User: What chemical problem does this site on a Uma2 family endonuclease from Aquificae pose? The binder has 73 residues.

Target: MSLPKELLPRYTYEDYRNWKGDWELVEGIPFALASPSVKHRRVLAKLVRYIDEALENCRNCEVLPDTDYIVDEYTVLRPDVAVVCDNKGEKITVTPKVVFEIVSPSTAKMDEITKKGIYEREGVPLYVLVYPHLRKVKIFKLSPEGVYKKLVDLSGGNFSFDLEGCEFTLNFDKILEV

Starting binder: DEDFKLSVYPTLIEEDGQPYLIVEVEDDDDNEMVVKLPLPPNVTEDEIERIVEQIVRFVRRMLRRDDDDDDDR

Folding the sequences together gives this model.
């Protein structure tokens, strides 16, 4: 492959899908995913457990941990937890209804800036940042103008997620108890 | 204000006869990113330096906060 003198080449999911390790693709540039900590995994497990239980009455929706979301040929993200409805196939190809990213110091800017901007552009209605090290949760909701607005900072307590035809509530006291 | 220091550590590796450039990027807030790019054969050192500069510019653009983003607090 020859690199253009003026532009960084763009790689696709097909270019590196067989590489060892876990990767995300942002505008054609592959980024390695760090190995998660135990605390990260404990929060993940609780999110999956409680969301799965809460979706019992939402038969067309499911909670998916660590599953590739194919935005397009040059952008593929792997949200920590995604709530998707009516998805078909082996990867997420529909716009998720909610995305949760479990933030660590090493991933903070990627989650707070880069991924947030991509989920916003793709129309993900709710974006949730969970900070286990700070015992904090930030929830962003997409406005009618297509811009995230912060709804709330939580240190615990309940929050109800409206998926337009299905609603579920999470108790963040239980999520942040790690 | 939107300028931030990046520490950049490029490394060349080979996997199954294919050369790769690994670029580790760290900022002052403990953020860590690792980029992996396949390289053509016979890439020169000057070309690698240009690729690294382009990666750094891309990472800076990718990580720029909006002025009214509450996440900046």
């Amino acid at each position: 492959m020859s690199l253009p003198k003026e532009l960084l080449p763009r790689y696709t999911y097909e270019d590196y899908r067989n590489w060892k390790g876990d990767w995300e693709l942002v505008e054609g540039i592959p980024f390695a995913l760090a190995s998660p900590s135990v605390k990260h995994r404990r929060v993940l497990a609780k999110l999956v457990r409680y969301i799965d239980e809460a979706l019992e009455n939402c038969r067309n929706c499911e909670v998916l941990p660590d599953t590739d979301y194919i935005v397009d040929e040059y952008t593929v993200l792997r949200p920590d937890v995604a709530v998707v409805c009516d998805n078909k196939g082996e990867k997420i190809t529909v716009t998720p209804k909610v995305v949760f990213e479990i933030v660590s110091p090493s991933t903070a800017k990627m989650d707070e800036i880069t991924k947030k901007g991509i989920y916003e552009r793709e129309g993900v209605p709710l974006y949730v940042l969970v900070y286990p090290h700070l015992r904090k949760v930030k929830i962003f909701k997409l406005s009618p103008e297509g811009v995230y607005k912060k709804l709330v900072d939580l240190s615990g307590g309940n929050f109800s997620f409206d998926l337009e035809g299905c609603e579920f509530t999470l108790n963040f006291d239980k999520i942040l108890e790690v | 204000d939107e300028d931030f220091k990046l520490s950049v550590y490029p490394t060349l590796i080979e996997e199954d006869g294919q050369p790769y450039l690994i670029v580790e990027v760290e900022d002052d807030d403990d953020n860590e990113m690792v980029v992996k790019l396949p390289l053509p054969p016979n890439v020169t050192e000057d070309e690698i330096e240009r690729i690294v500069e382009q990666i750094v510019r891309f990472v800076r653009r990718m990580l720029r906060r909006d002025d009214d983003d509450d996440d900046d607090r």

Advisor: The site mixes exposed backbone, which needs hydrogen-bond partners, with greasy side chains bordered by charges of both signs. A binder has to cover the grease while accommodating the polar groups.

The starting binder's third strand pairs with the backbone of target Pro30 and Ala32. Its helix lies over target Leu8, Val26, Ile29 and Phe31, while binder Asp27 and Asp29 form salt bridges with target Lys109. All structures and outcomes here are computed, with each effect inferred by comparing predicted interfaces rather than measured.

User: What does the first round, M33E+V34I+D70Y, do?

Advisor: The modelled interface deteriorates sharply, so the starting binder remains the working design. Binder Met33 rests on target Phe31, and Glu33 sits against both Phe31 and Met110, plausibly a costly place for a charge. Ile34 keeps the strand pairing with target Ala32, and loop position 70 has no steady contact either way. No single substitution can be blamed.

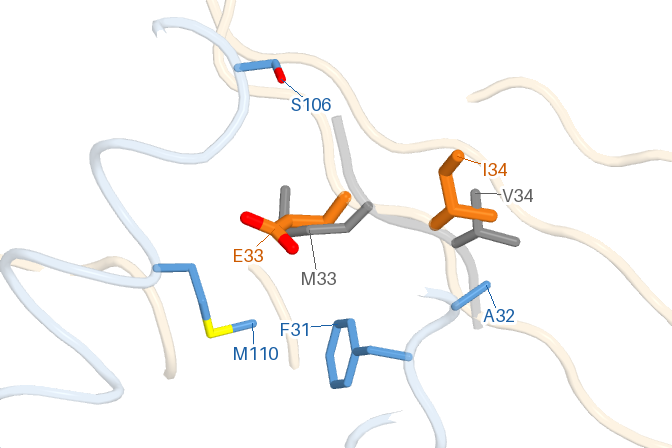
V34I and M33E near target Phe31, Ala32 and Met110, with old side chains gray, new ones orange and target residues blue. These views use one predicted model apiece and draw its polar contacts as dashes; the text follows the consensus of the predictions, so the two can differ.

User: And D27E+R50A+L63N?

Advisor: It ranks far worse and is dropped. Binder Glu27 preserves the salt bridge to target Lys109, and helix position 50 is peripheral with either residue. Binder Leu63 lies against Lys109, whereas polar Asn63 only grazes it, and the bridge from binder Asp29 disappears. A looser hold on this lysine may explain the loss.

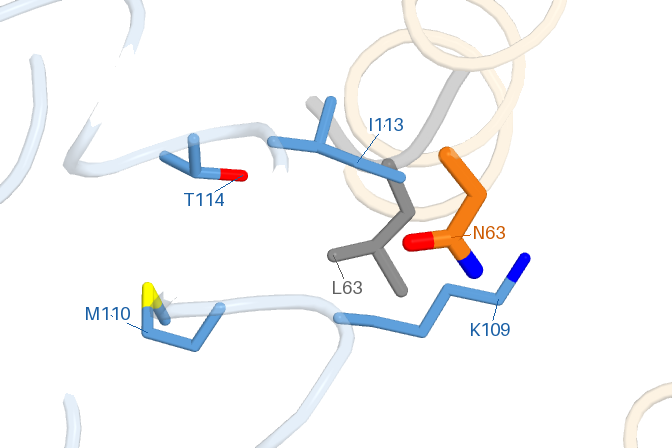
L63N beside target Lys109, Met110, Ile113 and Thr114.

User: What about D72L alone?

Advisor: Predicted binding is essentially unchanged, and the working design stays. Neither residue at this position in the binder's tail holds a steady contact, so removing the charge seems to matter little.

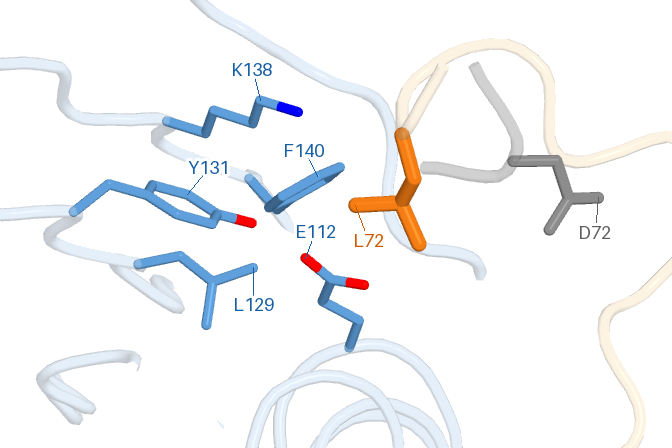
D72L, with the old binder laid onto the new pose, and target Glu112, Tyr131 and Phe140.

User: How does D29N+E32P+P40L fare?

Advisor: Predicted binding is much weaker, so it is discarded. Neutral Asn29 gives up the salt bridge to target Lys109. Binder Pro32, which has no amide hydrogen, loses the backbone hydrogen bond to target Ser106, and neighboring binder Asn31 lets go of target Ala108 and Lys109. Loop position 40 stays clear of the target. Either the lost charge or the disturbed strand could be responsible.

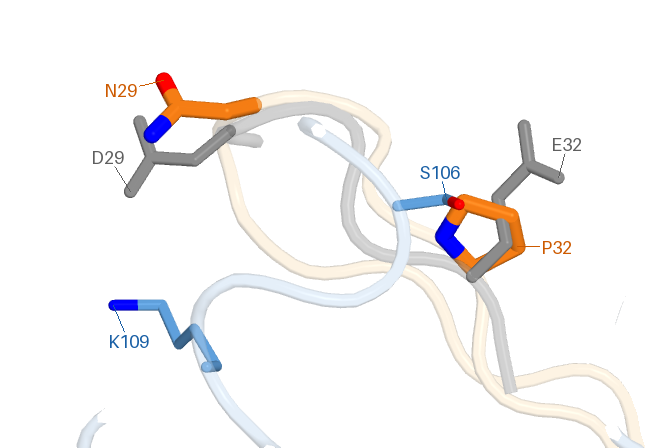
E32P and D29N with target Ser106 and Lys109.

User: And D29Q+V59F+M62I?

Advisor: This ranks far worse and is set aside. No reliable pose emerges, so the new contacts are unknown. Originally, binder Asp29 pairs with target Lys109, while helix residues Val59 and Met62 both touch target Phe31. Losing the charge or crowding that ring might be the cause.

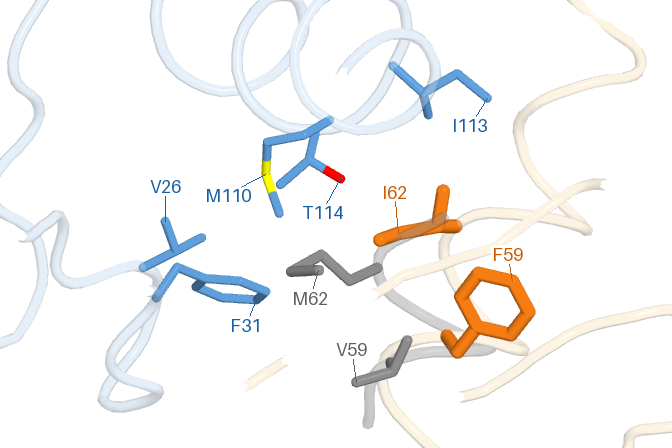
M62I and V59F with target Val26, Phe31, Met110 and Thr114.

User: What happens with E32M+Q54G+D72L?

Advisor: The modelled interface improves, and this becomes the working design. Binder Met32 keeps the backbone bond to target Ser106. In the helix, Gly54 gives up the packing and hydrogen bond that Gln54 makes with target Leu8, but new contacts appear nearby: binder Arg50 bonds to the backbone of target Leu7, Ile51 meets target Pro9, and Arg57 pairs with target Glu6.

The target's N-terminal loop may be settling differently along the helix. Leu72 still has no steady contact and is neutral alone, which points toward the other substitutions without separating them.

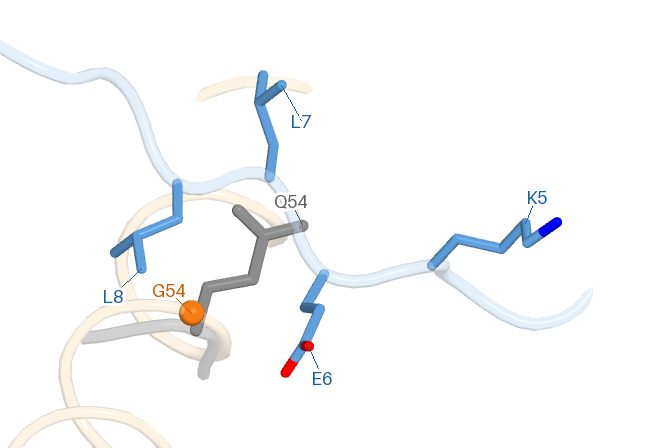
Q54G beside target Lys5, Glu6, Leu7 and Leu8.

User: What does I51M do on that background?

Advisor: It ranks about the same and is not adopted. Both side chains at this binder helix position cover target Leu7 and Pro9, suggesting that either hydrophobic shape will serve.

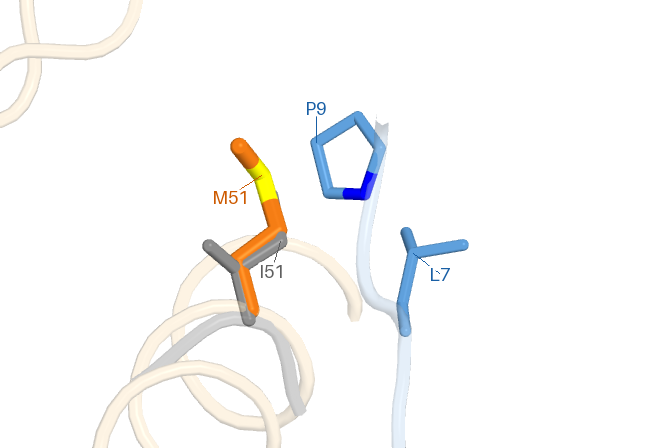
I51M against target Leu7 and Pro9.

User: And N31Y+G54A+R64Y?

Advisor: Predicted binding is greatly reduced, and the working design stands. The small amide of binder Asn31 hydrogen-bonds to the backbone of target Ala108 and Lys109. Tyr31 lies against that region without those bonds, and binder Met32 loses its bond to target Ser106. Ala54 gains contact with target Leu8 and Tyr64 with Lys109, while binder Arg50 loses its bond to target Leu7. The added packing apparently cannot repay the lost hydrogen bonds.

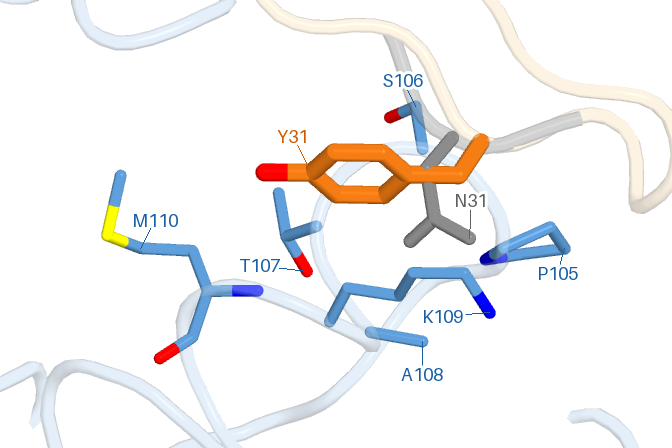
N31Y among target Ser106, Thr107, Ala108 and Lys109.

User: How about D27R+E53L+F58L?

Advisor: The modelled interface deteriorates badly, so none is kept. Binder Arg27 puts a positive charge beside target Lys109, replacing a salt bridge, and the bridge from binder Asp29 also goes. Binder Phe58 spans target Leu8, Val26, Glu27, Ile29 and Phe31, whereas the smaller Leu58 reaches only Glu27 and Ile29. Leu53 loses just a glancing contact with target Glu6. Repulsion and poorer hydrophobic cover are both likely costs.

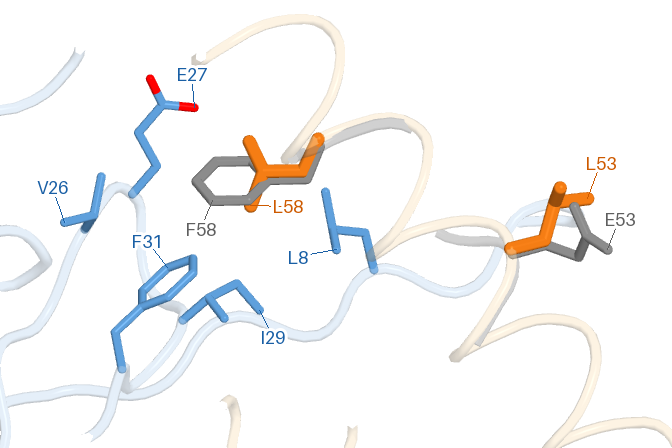
F58L and E53L with target Leu8, Val26, Glu27, Ile29 and Phe31.

User: What about D30A?

Advisor: There is no appreciable change in predicted binding, and the working design keeps Asp30. This binder residue only brushes target Pro105 and Ser106, as does alanine, so its charge appears dispensable.

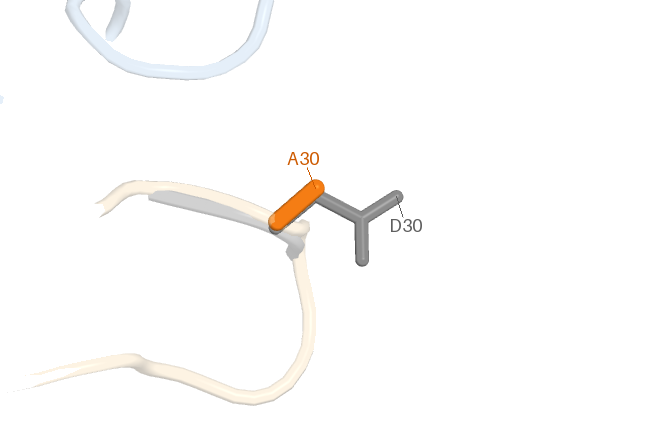
D30A, with no target residue close enough to be drawn.

User: And V35W+E53R+L63E?

Advisor: The variant ranks far worse and is dropped. It has no dependable pose, so any explanation is tentative. Binder Val35 fits against target Ile29 and Phe31 from the paired strand, where tryptophan may be too bulky. The variant also reverses a peripheral charge near target Glu6 and replaces the leucine lying against target Lys109.

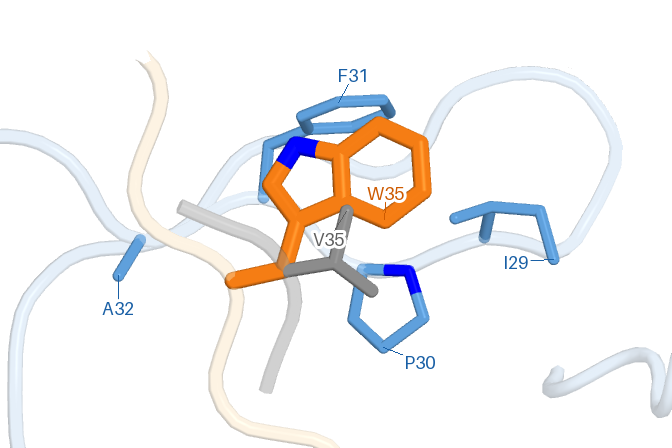
V35W laid onto the earlier design's pose, with target Ile29, Pro30, Phe31 and Ala32.

User: What does Y20W do?

Advisor: Predicted binding is stronger, and Trp20 joins the working design. Tyr20, on the binder's second strand, touches target Trp19 in the starting complex but no longer does so steadily after round six. Tryptophan restores that contact, probably because its larger ring offers more surface. Binder Arg50 also picks up target Leu3, and Met62 regains target Val26. Here the gain belongs to a single substitution.

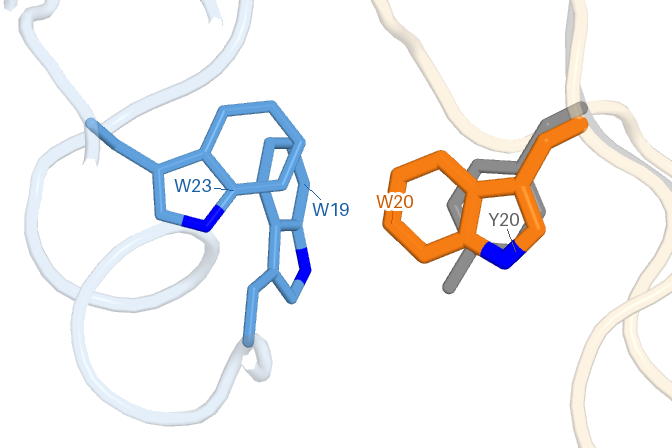
Y20W near target Trp19 and Trp23.

User: And M32A+G54Q+L63W?

Advisor: It ranks worse and is not carried forward. Binder Ala32 retains the backbone bond to target Ser106, and Gln54 recovers its contacts with target Leu8. Trp63 still lies on target Lys109, but binder Asp27 loses its packing there and Asp29 its salt bridge. The large ring may disturb that arrangement, though its effect is not isolated.

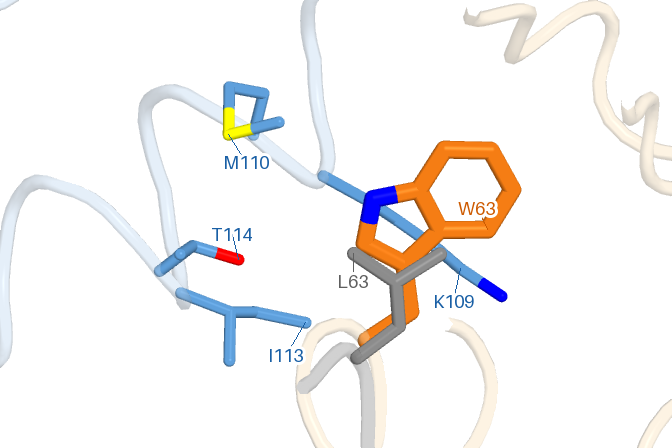
L63W beside target Lys109, Met110, Ile113 and Thr114.

User: How does I51M behave with Trp20 present?

Advisor: Again predicted binding is about the same, so Ile51 stays. Methionine covers target Leu7 and Pro9 just as isoleucine does.

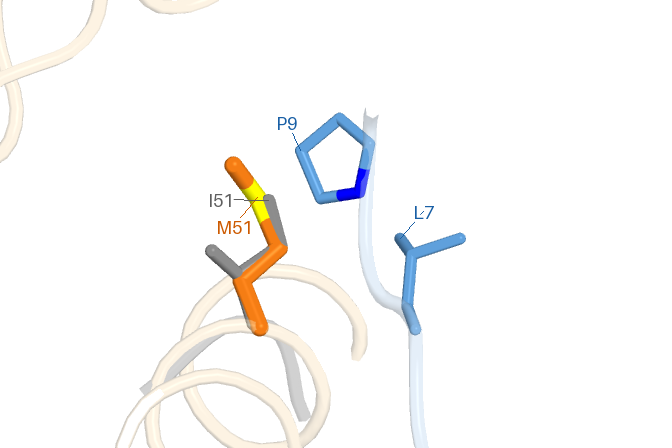
I51M with target Leu7 and Pro9.

User: What about G54Q by itself?

Advisor: The ranking holds level, and Gly54 remains. Binder Gln54 hydrogen-bonds to the backbone of target Leu7 and Leu8, and Ile55 regains Leu8, while Arg50 gives up contacts with target Leu3, Glu6 and Leu7. These look like comparable ways of holding the loop. Glycine therefore cannot simply be credited with round six's gain, and round thirteen's loss more likely involves M32A or L63W.

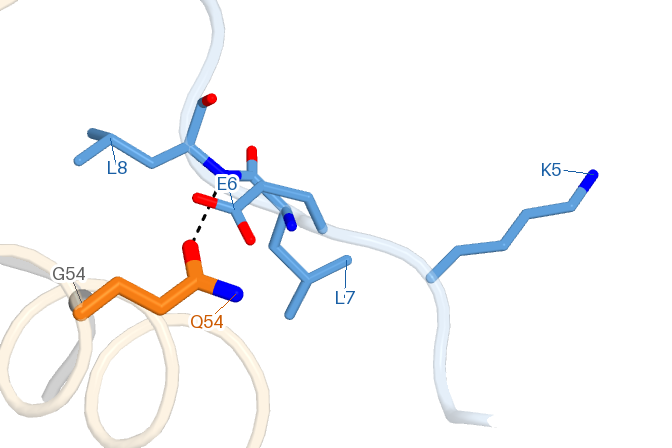
G54Q alongside target Lys5, Glu6, Leu7 and Leu8.

User: And M62I alone?

Advisor: Predicted binding is effectively unchanged, so Met62 is retained. Binder Ile62 loses target Val26 and Met110 but keeps Phe31 and the backbone hydrogen bond to Thr114, while binder Leu63 takes up Met110. This tolerance shifts suspicion in round five toward D29Q or V59F, although the background differs.

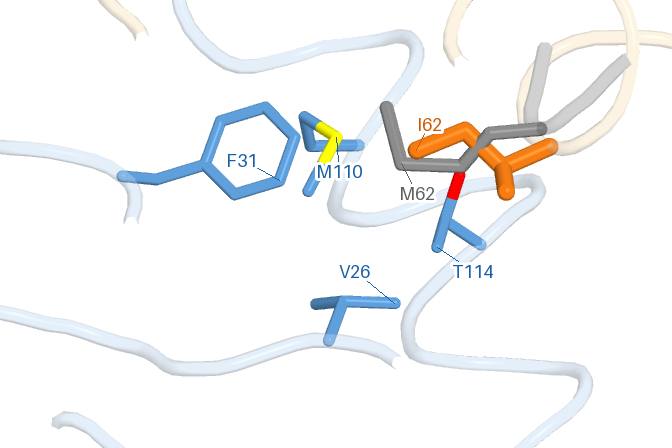
M62I with target Val26, Phe31, Met110 and Thr114.

User: What does Y9P do?

Advisor: The modelled interface neither improves nor deteriorates appreciably, and Tyr9 is kept. This position in the binder's first strand has no steady target contact with either residue. Proline often disrupts strands, so the result is no assurance about folding.

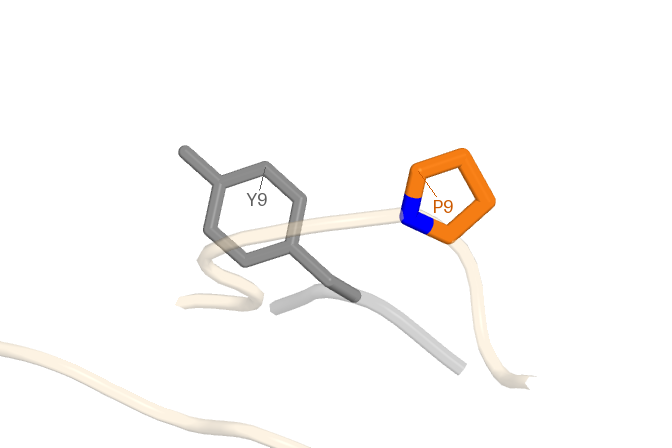
Y9P, with no target residue near enough to be shown.

User: And D66G?

Advisor: It ranks about the same, leaving the working design as it is. Asp66, in the binder's tail, makes no steady contact, and glycine merely skims target Ile113. Binder Arg50 and Met62 shed some contacts without evident cost.

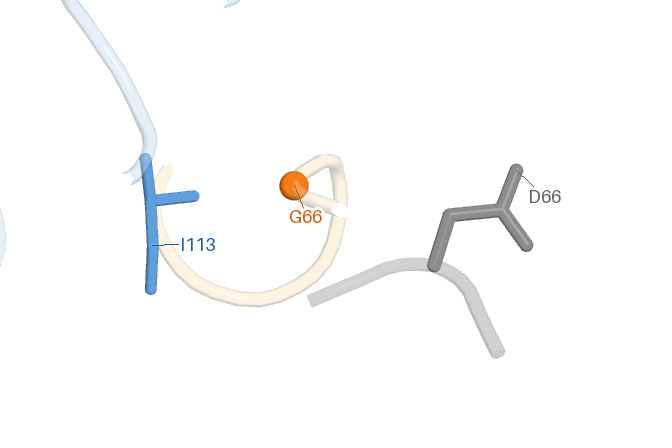
D66G near target Ile113, with the old binder laid onto the new pose.

User: Which design comes out best overall?

Advisor: The one carrying Y20W+E32M+Q54G+D72L. It ranks better than the start and its interface is confidently predicted, though whether it really binds is unknown.

Final binder: DEDFKLSVYPTLIEEDGQPWLIVEVEDDDDNMMVVKLPLPPNVTEDEIERIVEGIVRFVRRMLRRDDDDDDLR

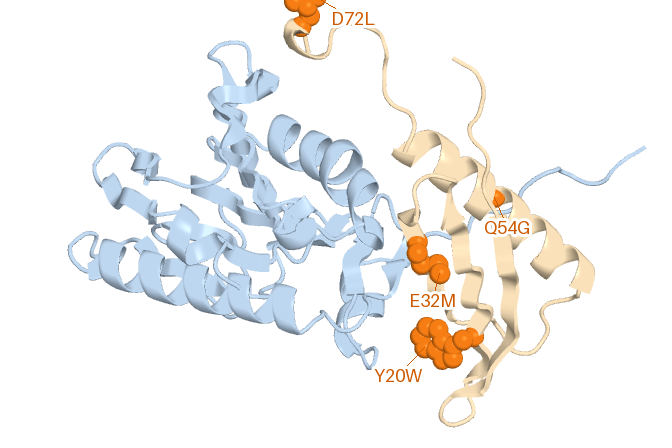
The final complex, with the target pale blue, the binder pale orange and side chains that differ from the start as orange spheres.

User: What does this target want from a binder?

Advisor: The predictions favor a strand whose positions 32, 34 and 36 pair with the backbone of target Ser106, Ala32 and Pro30. Around target Phe31 they favor hydrophobic cover from binder Met33, a compact Val35, an aromatic Phe58, and methionine or isoleucine at 62. Target Lys109 is best met by acidic residues at binder positions 27 and 29, a small hydrogen-bonding Asn31 and an aliphatic Leu63.

At the edges, tryptophan at binder position 20, against target Trp19, gives the clearest predicted gain. The target's N-terminal loop accepts isoleucine or methionine at 51 and glycine or glutamine at 54. Binder Arg57 and Arg61 complement target Glu6 and Glu27.

The predictions argue against charge at binder position 33, proline at 32, bulk at 31, 35 or 59, a smaller residue at 58, polar or very large residues at 63, and removing or reversing the negative charges beside target Lys109. Each of these warnings comes from combined substitutions, so they are firmer as a pattern than individually.